Binding an iron-sulfur cluster assembly protein with a nanobody

A surface that mixes greasy and charged side chains poses a double problem: a binder must cover the nonpolar atoms without stranding charges away from water. Our target, an iron-sulfur cluster assembly protein from Chloroflexota, offers such a site, with acidic residues in loops and basic ones on a helix. The structures and effects described here are model predictions, plausible but untested by experiment.

Target: MVGIEIVLKAKPTLFSKPEIMIDEKRVYDALRTVYDPEFTMDIVELNMVKRVEIEGTRVIVDLVLTTPFCPMAPFIKLKVERAIRQAIPEVTEVVTHVLDEKWDPPDVLGPMEMVYPDFVNAQPLT

Starting nanobody: QVQLVESGGGLVQAGGSLRLSCAASGRTDDGTLVGWFRQAPGKEREFVAAIIWIVDLTYYADSVKGRFTISRDNAKNTVYLQMNSLKPEDTAVYYCAADDLGRGAYSRPEAYNYWGQGTQVTVSS

The two are predicted to dock like this:
Amino acid sequence: MVGIEIVLKAKPTLFSKPEIMIDEKRVYDALRTVYDPEFTMDIVELNMVKRVEIEGTRVIVDLVLTTPFCPMAPFIKLKVERAIRQAIPEVTEVVTHVLDEKWDPPDVLGPMEMVYPDFVNAQPLT
Amino acid sequence: QVQLVESGGGLVQAGGSLRLSCAASGRTDDGTLVGWFRQAPGKEREFVAAIIWIVDLTYYADSVKGRFTISRDNAKNTVYLQMNSLKPEDTAVYYCAADDLGRGAYSRPEAYNYWGQGTQVTVSS
Repeated sequence: MVGIEIVLKAKPTLFSKPEIMIDEKRVYDALRTVYDPEFTMDIVELNMVKRVEIEGTRVIVDLVLTTPFCPMAPFIKLKVERAIRQAIPEVTEVVTHVLDEKWDPPDVLGPMEMVYPDFVNAQPLT
Repeated sequence: QVQLVESGGGLVQAGGSLRLSCAASGRTDDGTLVGWFRQAPGKEREFVAAIIWIVDLTYYADSVKGRFTISRDNAKNTVYLQMNSLKPEDTAVYYCAADDLGRGAYSRPEAYNYWGQGTQVTVSS
């Protein structure tokens, strides 16, 4: 007698919640909202994100910063954690590693723009 | 959630000094970027100075470098702009701004998602 498949027919609207999977795409989407304050590009476009690893509800992000001995490391690490936690509520831990590697600037930036403080051609949005 | 209130504006003779304050109320993060912008009548809003709170890094527009100093007081959740050697061209409404979105560089208004109402600074010759 096999009459009890009704439990599997329940829609996820009232009594069940779909399992939300943390995946790499969601993490990268969150990281694209994080900017180095001296650049006009997000840290993914800047080639600062070397690796993303997901271990259950733990997210590990490996970063390369635009300058050696970057004094902004604590700021960027905090922004990364906040962006991931805000975008992915089921994340319980964010670990950010700043790698001891030279930054490989993206081709779209000229060498002088990558070495100097942010470009001052900003236009007011308001 | 976050509100910024500027104070310390006023009328001052050229060569004088003023200190502006930006008090934050509500929830703020340790990674806050705080900036000062100014707008004179008929001109675009321009960057003046910024500070990255957690690392105490400061930035200045060339026009104010050496005359203005941005600083913070963590206990009061307040950022200051000390303006020395004031000139008539410094006359403007000064706005405090804060960032928790990070959508741009420190010198661009789009990097900041909280703004104060402004305080008038008038420098007479």

Numbering is sequential along each chain, without an antibody scheme. Initially, the binder's CDR2 lies against target Pro37, Glu38, Pro71, Met72, Pro74 and Phe75. Its CDR3 follows the target loop from Tyr35 to Thr40, while binder Asp29 and Asp99 pair with target Arg82 and Lys79. Each round mutates the incumbent, the best design so far.

Round one puts methionine in place of Leu33 in CDR1, arginine in place of Leu57 in CDR2 and arginine in place of Ala105 in CDR3. The combination appears favorable to predicted binding and becomes the incumbent. Arg57 trades packing on target Met72 for a salt bridge with Glu38. Where alanine touched target Phe39, Arg105 packs on Pro37, hydrogen-bonds to the Glu38 backbone and pairs with Asp118. Met33 only grazes the target. Positive charge plausibly suits this acidic patch, but no mutation can be credited alone.

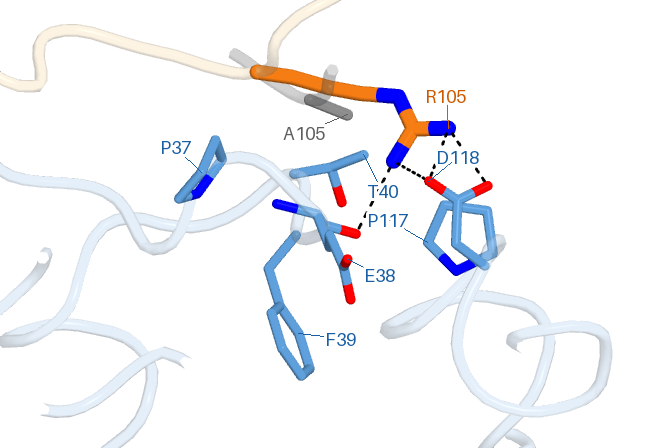
Arginine (orange) in place of Ala105 (gray), with target residues including Pro37, Glu38 and Asp118 in blue. Here and below, any dashes link polar atoms that lie close in one sampled model; the text goes by what most predictions agree on, which may be fewer bonds.

Round two, aspartate in place of Asn113 in CDR3, is predicted to enhance affinity and is kept. Neither side chain holds a target contact. Elsewhere, binder Asp99 recovers its salt bridge with target Lys79, and binder Asp100 and Leu101 engage target Arg82. The effect may be indirect, through the loop's position.

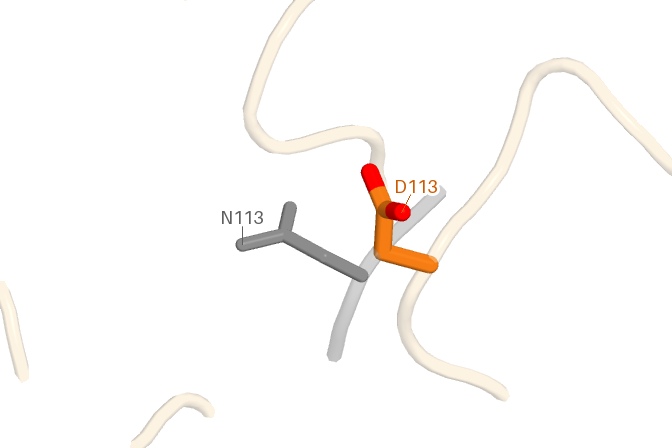
Aspartate in place of Asn113, with no target residue near enough to draw.

Round three, glycine in place of Tyr59 in CDR2, gives a large loss in computed affinity, and the incumbent stands. The tyrosine hydrogen-bonds to target Glu38 and packs against it and Ala122. Glycine has no side chain for either job, and the model cannot place this variant reliably.

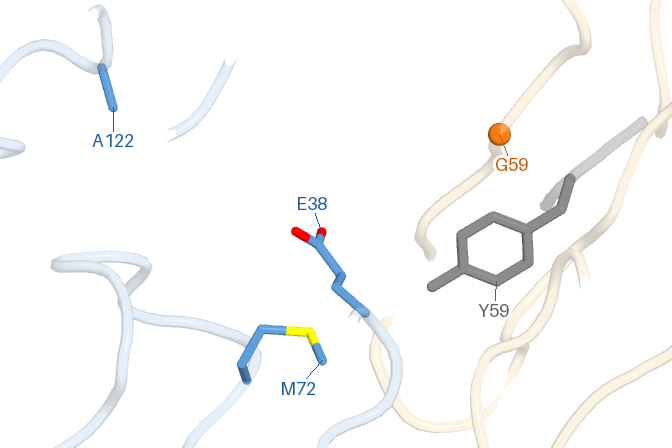
Glycine in place of Tyr59, near target Glu38, Met72 and Ala122.

Round four tries glutamate in place of Asp29 and phenylalanine in place of Thr32, both in CDR1, with proline in place of Arg105. The set seems inconsequential for predicted binding and is not adopted. Glu29 keeps the salt bridge with target Arg82, and Phe32 adds packing there. Pro105 rests on target Phe39 and Thr40 but gives up arginine's polar bonds. Gains and losses may cancel.

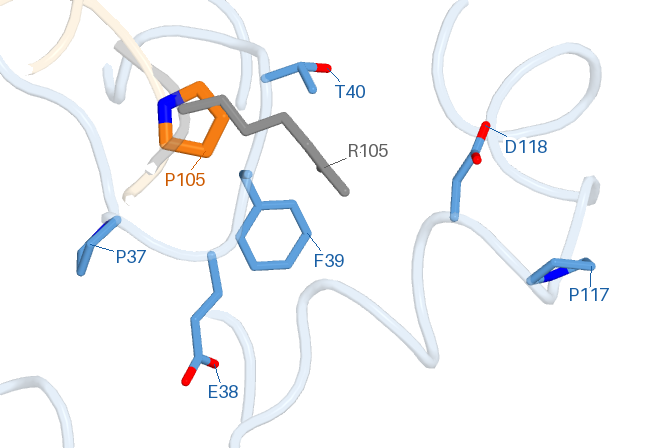
Proline in place of Arg105, near target Glu38, Phe39, Thr40 and Asp118.

Round five, methionine in place of Thr32, is affinity-enhancing in the model and is carried forward. Neither residue touches the target consistently. Binder Arg105 regains packing on target Pro37 while a few peripheral contacts disappear, so the contacts offer no clear explanation.

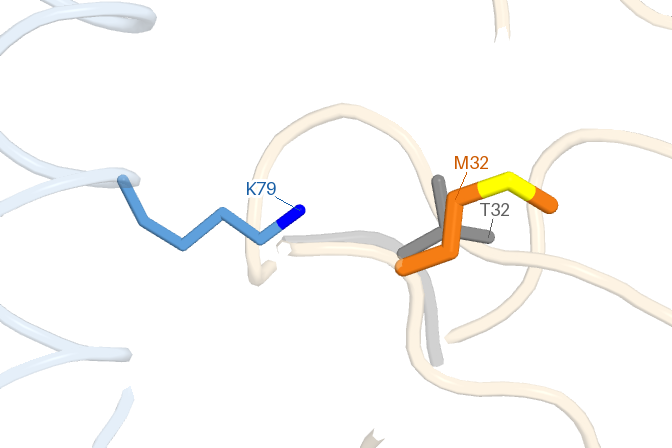
Methionine in place of Thr32, near target Lys79.

In round six, arginine in place of Tyr59 with tryptophan in place of Asp100 in CDR3 brings a steep fall in predicted affinity and is discarded. No trustworthy pose emerges. The pair removes both the tyrosine's hold on target Glu38 and the aspartate's salt bridge with target Arg82, and either could matter.

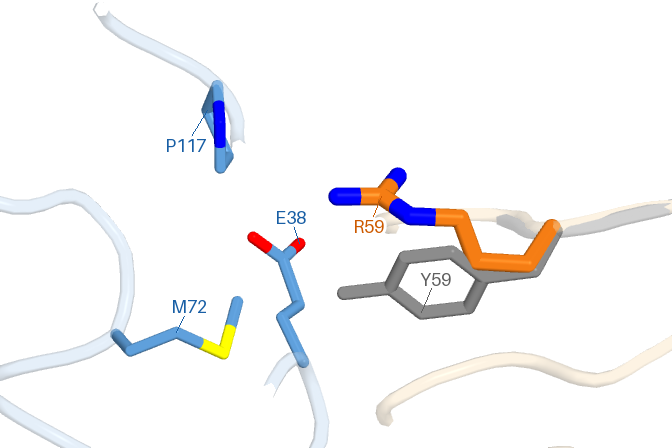
Arginine in place of Tyr59, overlaid on the earlier pose near target Glu38 and Met72.

Round seven places phenylalanine instead of Gly104 in CDR3. It seems strongly unfavorable to modelled binding and is dropped. The glycine only brushes target Tyr35 and Pro37, yet the variant has no dependable pose. Perhaps a ring does not fit, or the loop needs a backbone shape that glycine allows.

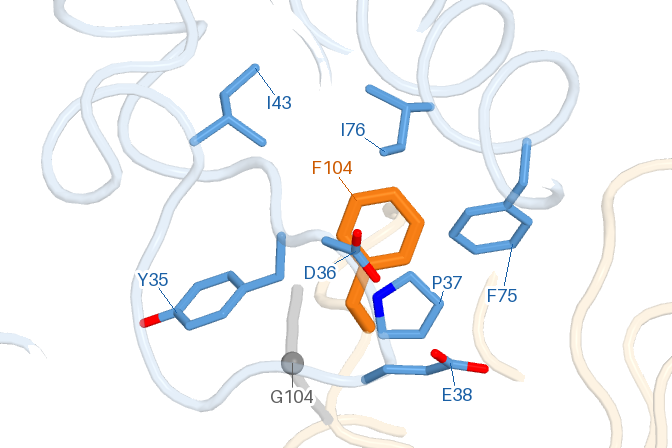
Phenylalanine in place of Gly104, overlaid on the earlier pose near target Tyr35, Pro37 and Phe75.

Round eight, glutamate in place of Asp29 with glutamine in place of Arg103 in CDR3, is predicted to reduce affinity and is rejected. Gln103 packs on target Thr33 and Tyr35, which arginine only skimmed. However, the salt bridge from position 29 to target Arg82 goes, as do backbone hydrogen bonds from binder Gly31 to target Lys79 and binder Gly102 to target Tyr35. Glu29 kept that bridge in round four, so its behavior evidently depends on context.

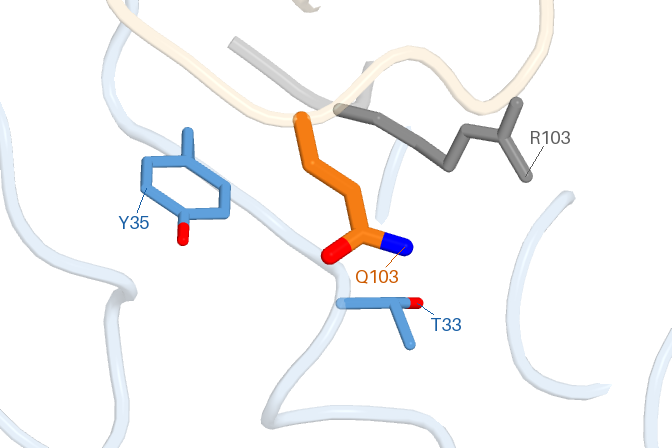
Glutamine in place of Arg103, beside target Thr33 and Tyr35.

Round nine, phenylalanine in place of Ile51 and alanine in place of Val55, both in CDR2, yields a gain in computed affinity and gives a new incumbent. Position 51 has no lasting target contact before or after. Valine touched target Met72 and Pro74, whereas alanine touches Pro71 and Met72. Binder Met33 now packs on target Pro37, and binder Asp99 on target Phe75. The smaller residue may let the surfaces settle together, though the mutations are not tested separately.

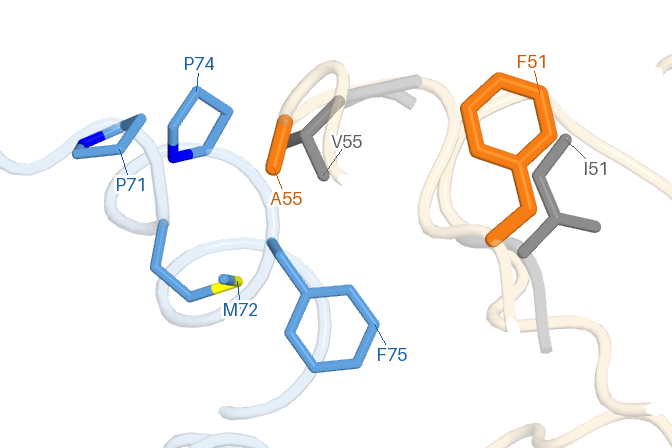
Alanine in place of Val55 and phenylalanine in place of Ile51, with target Pro71, Met72, Pro74 and Phe75.

Round ten, glycine in place of Arg105, appears unfavorable to predicted binding, so arginine stays. In this incumbent it packs on target Pro37 and Phe39 and hydrogen-bonds to the Glu38 backbone. Glycine makes only glancing contact, suggesting that a side chain is useful here even without the Asp118 salt bridge.

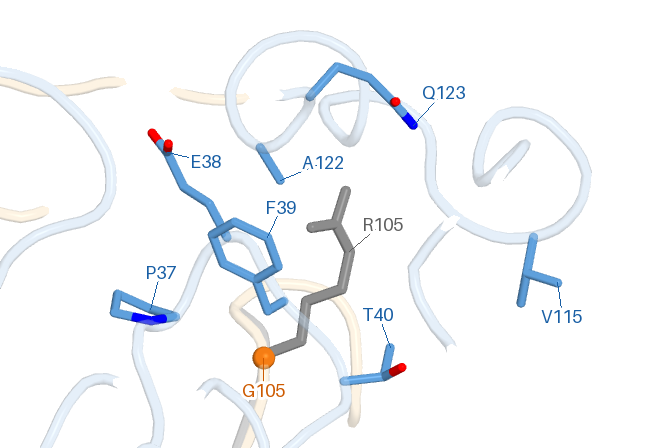
Glycine in place of Arg105, near target Pro37, Glu38 and Phe39.

Round eleven, alanine in place of Gly102 with tryptophan in place of Gly104, sharply reduces modelled affinity and is set aside. Gly102 shares a backbone hydrogen bond with target Tyr35, and the variant finds no convincing pose. This echoes the ring at 104 in round seven, leaving alanine's share unknown.

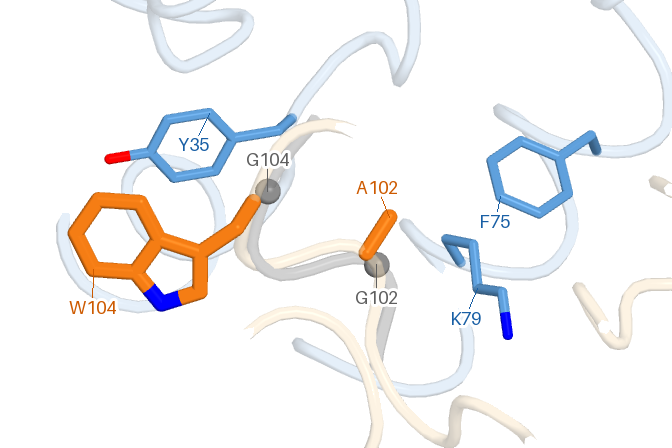
Alanine in place of Gly102 and tryptophan in place of Gly104, with target Tyr35, Phe75 and Lys79.

In round twelve, isoleucine in place of Gly31 in CDR1 with tyrosine in place of Arg103 shows a large predicted loss in affinity and is not kept. Gly31 makes a backbone hydrogen bond to target Lys79, while Arg103 has only faint contacts. Crowding at either position might explain why the pose becomes uncertain.

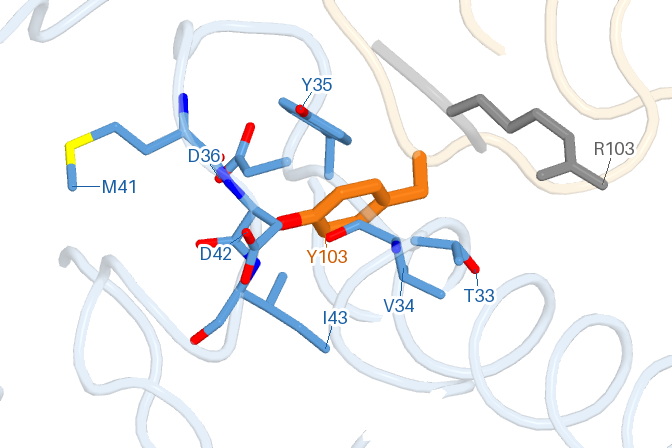
Tyrosine in place of Arg103, overlaid on the earlier pose near target Thr33 and Tyr35.

Round thirteen, lysine in place of Tyr106 in CDR3, seems very unfavorable to computed binding, and tyrosine remains. It packs on target Glu38 and shares a backbone hydrogen bond with Pro37. Lysine could in principle pair with the glutamate, but no reliable pose results. The flat ring probably matters more than a complementary charge.

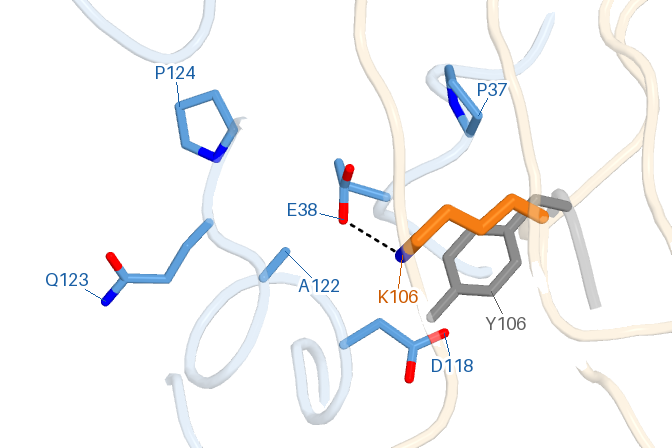
Lysine in place of Tyr106, near target Pro37, Glu38 and Asp118.

Round fourteen, aspartate in place of Gly31 with arginine in place of Tyr59, is strongly affinity-reducing in the prediction and is abandoned. The original residues hydrogen-bond to target Lys79 and Glu38, respectively. Both replacements look complementary in charge, yet the model cannot settle on a complex. Losing Tyr59 may suffice, as in round three.

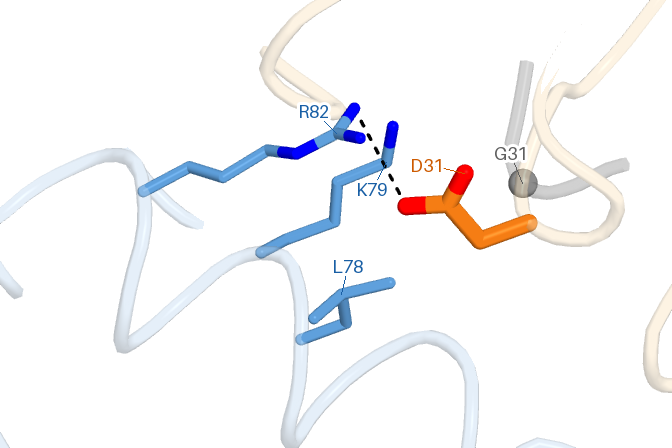
Aspartate in place of Gly31, near target Leu78, Lys79 and Arg82.

Round fifteen, glutamine in place of Arg57, gives essentially no change in predicted affinity, and the incumbent holds. The salt bridge with target Glu38 and the packing on Pro71 fade to light contact. That bridge apparently contributes little, perhaps because water competes for both charges.

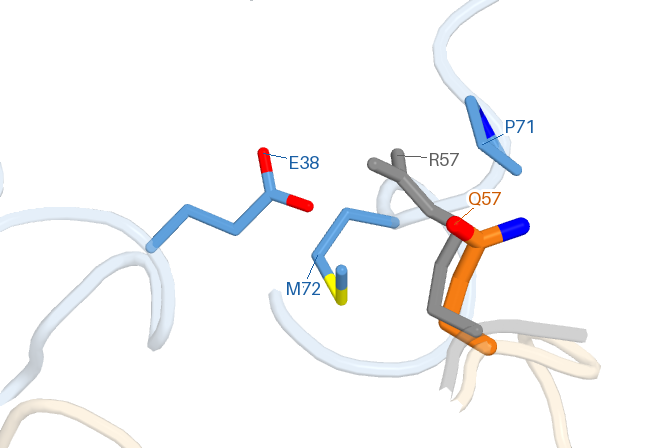
Glutamine in place of Arg57, with the old binder overlaid on the new pose near target Glu38, Pro71 and Met72.

Round sixteen, threonine in place of Asp99 in CDR3, appears highly unfavorable to predicted binding and is rejected. Aspartate packs on target Phe75 and pairs with Lys79. Neutral threonine cannot form that salt bridge, which may be why no credible pose remains.

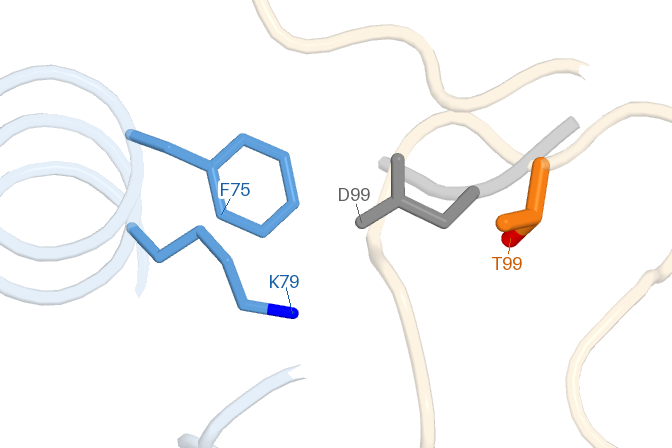
Threonine in place of Asp99, near target Phe75 and Lys79.

The best design is the incumbent from round nine, carrying Met32, Met33, Phe51, Ala55, Arg57, Arg105 and Asp113. It is predicted to bind far better than the starting nanobody, with a confidently modelled interface.

Final nanobody: QVQLVESGGGLVQAGGSLRLSCAASGRTDDGMMVGWFRQAPGKEREFVAAFIWIADRTYYADSVKGRFTISRDNAKNTVYLQMNSLKPEDTAVYYCAADDLGRGRYSRPEAYDYWGQGTQVTVSS

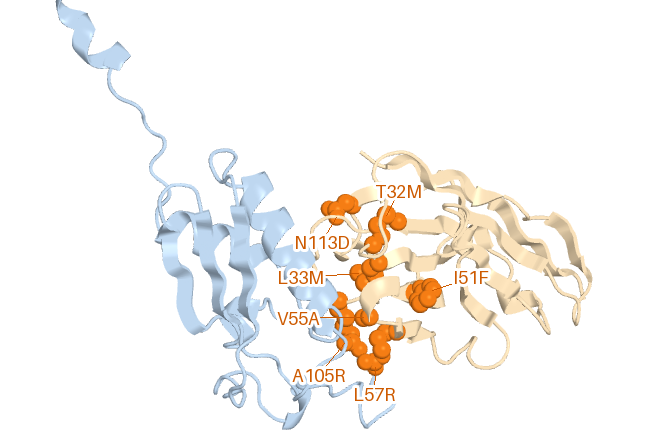
The final complex, with the target pale blue, the binder pale orange and side chains that differ from the start as orange spheres.

For this target, the predictions favor binder tyrosines at 59 and 106 against target Glu38, and an aspartate at 99 facing target Lys79. Binder Asp29 and Asp100 pair with target Arg82, although neither is tested alone. Nonpolar Met33, Ile52, Ile54 and Ala55 on the binder cover the target's Pro37, Pro71, Met72, Pro74 and Phe75. Arginine is preferred to glycine at binder position 105, while 57 accepts arginine or glutamine.

The predictions also favor keeping binder glycines 31, 102 and 104, where the two backbones or their neighbors come close, though only 104 is changed in isolation. Avoid rings at 104, removing the charge at 99, and trading either tyrosine for a basic residue merely because the target is acidic nearby.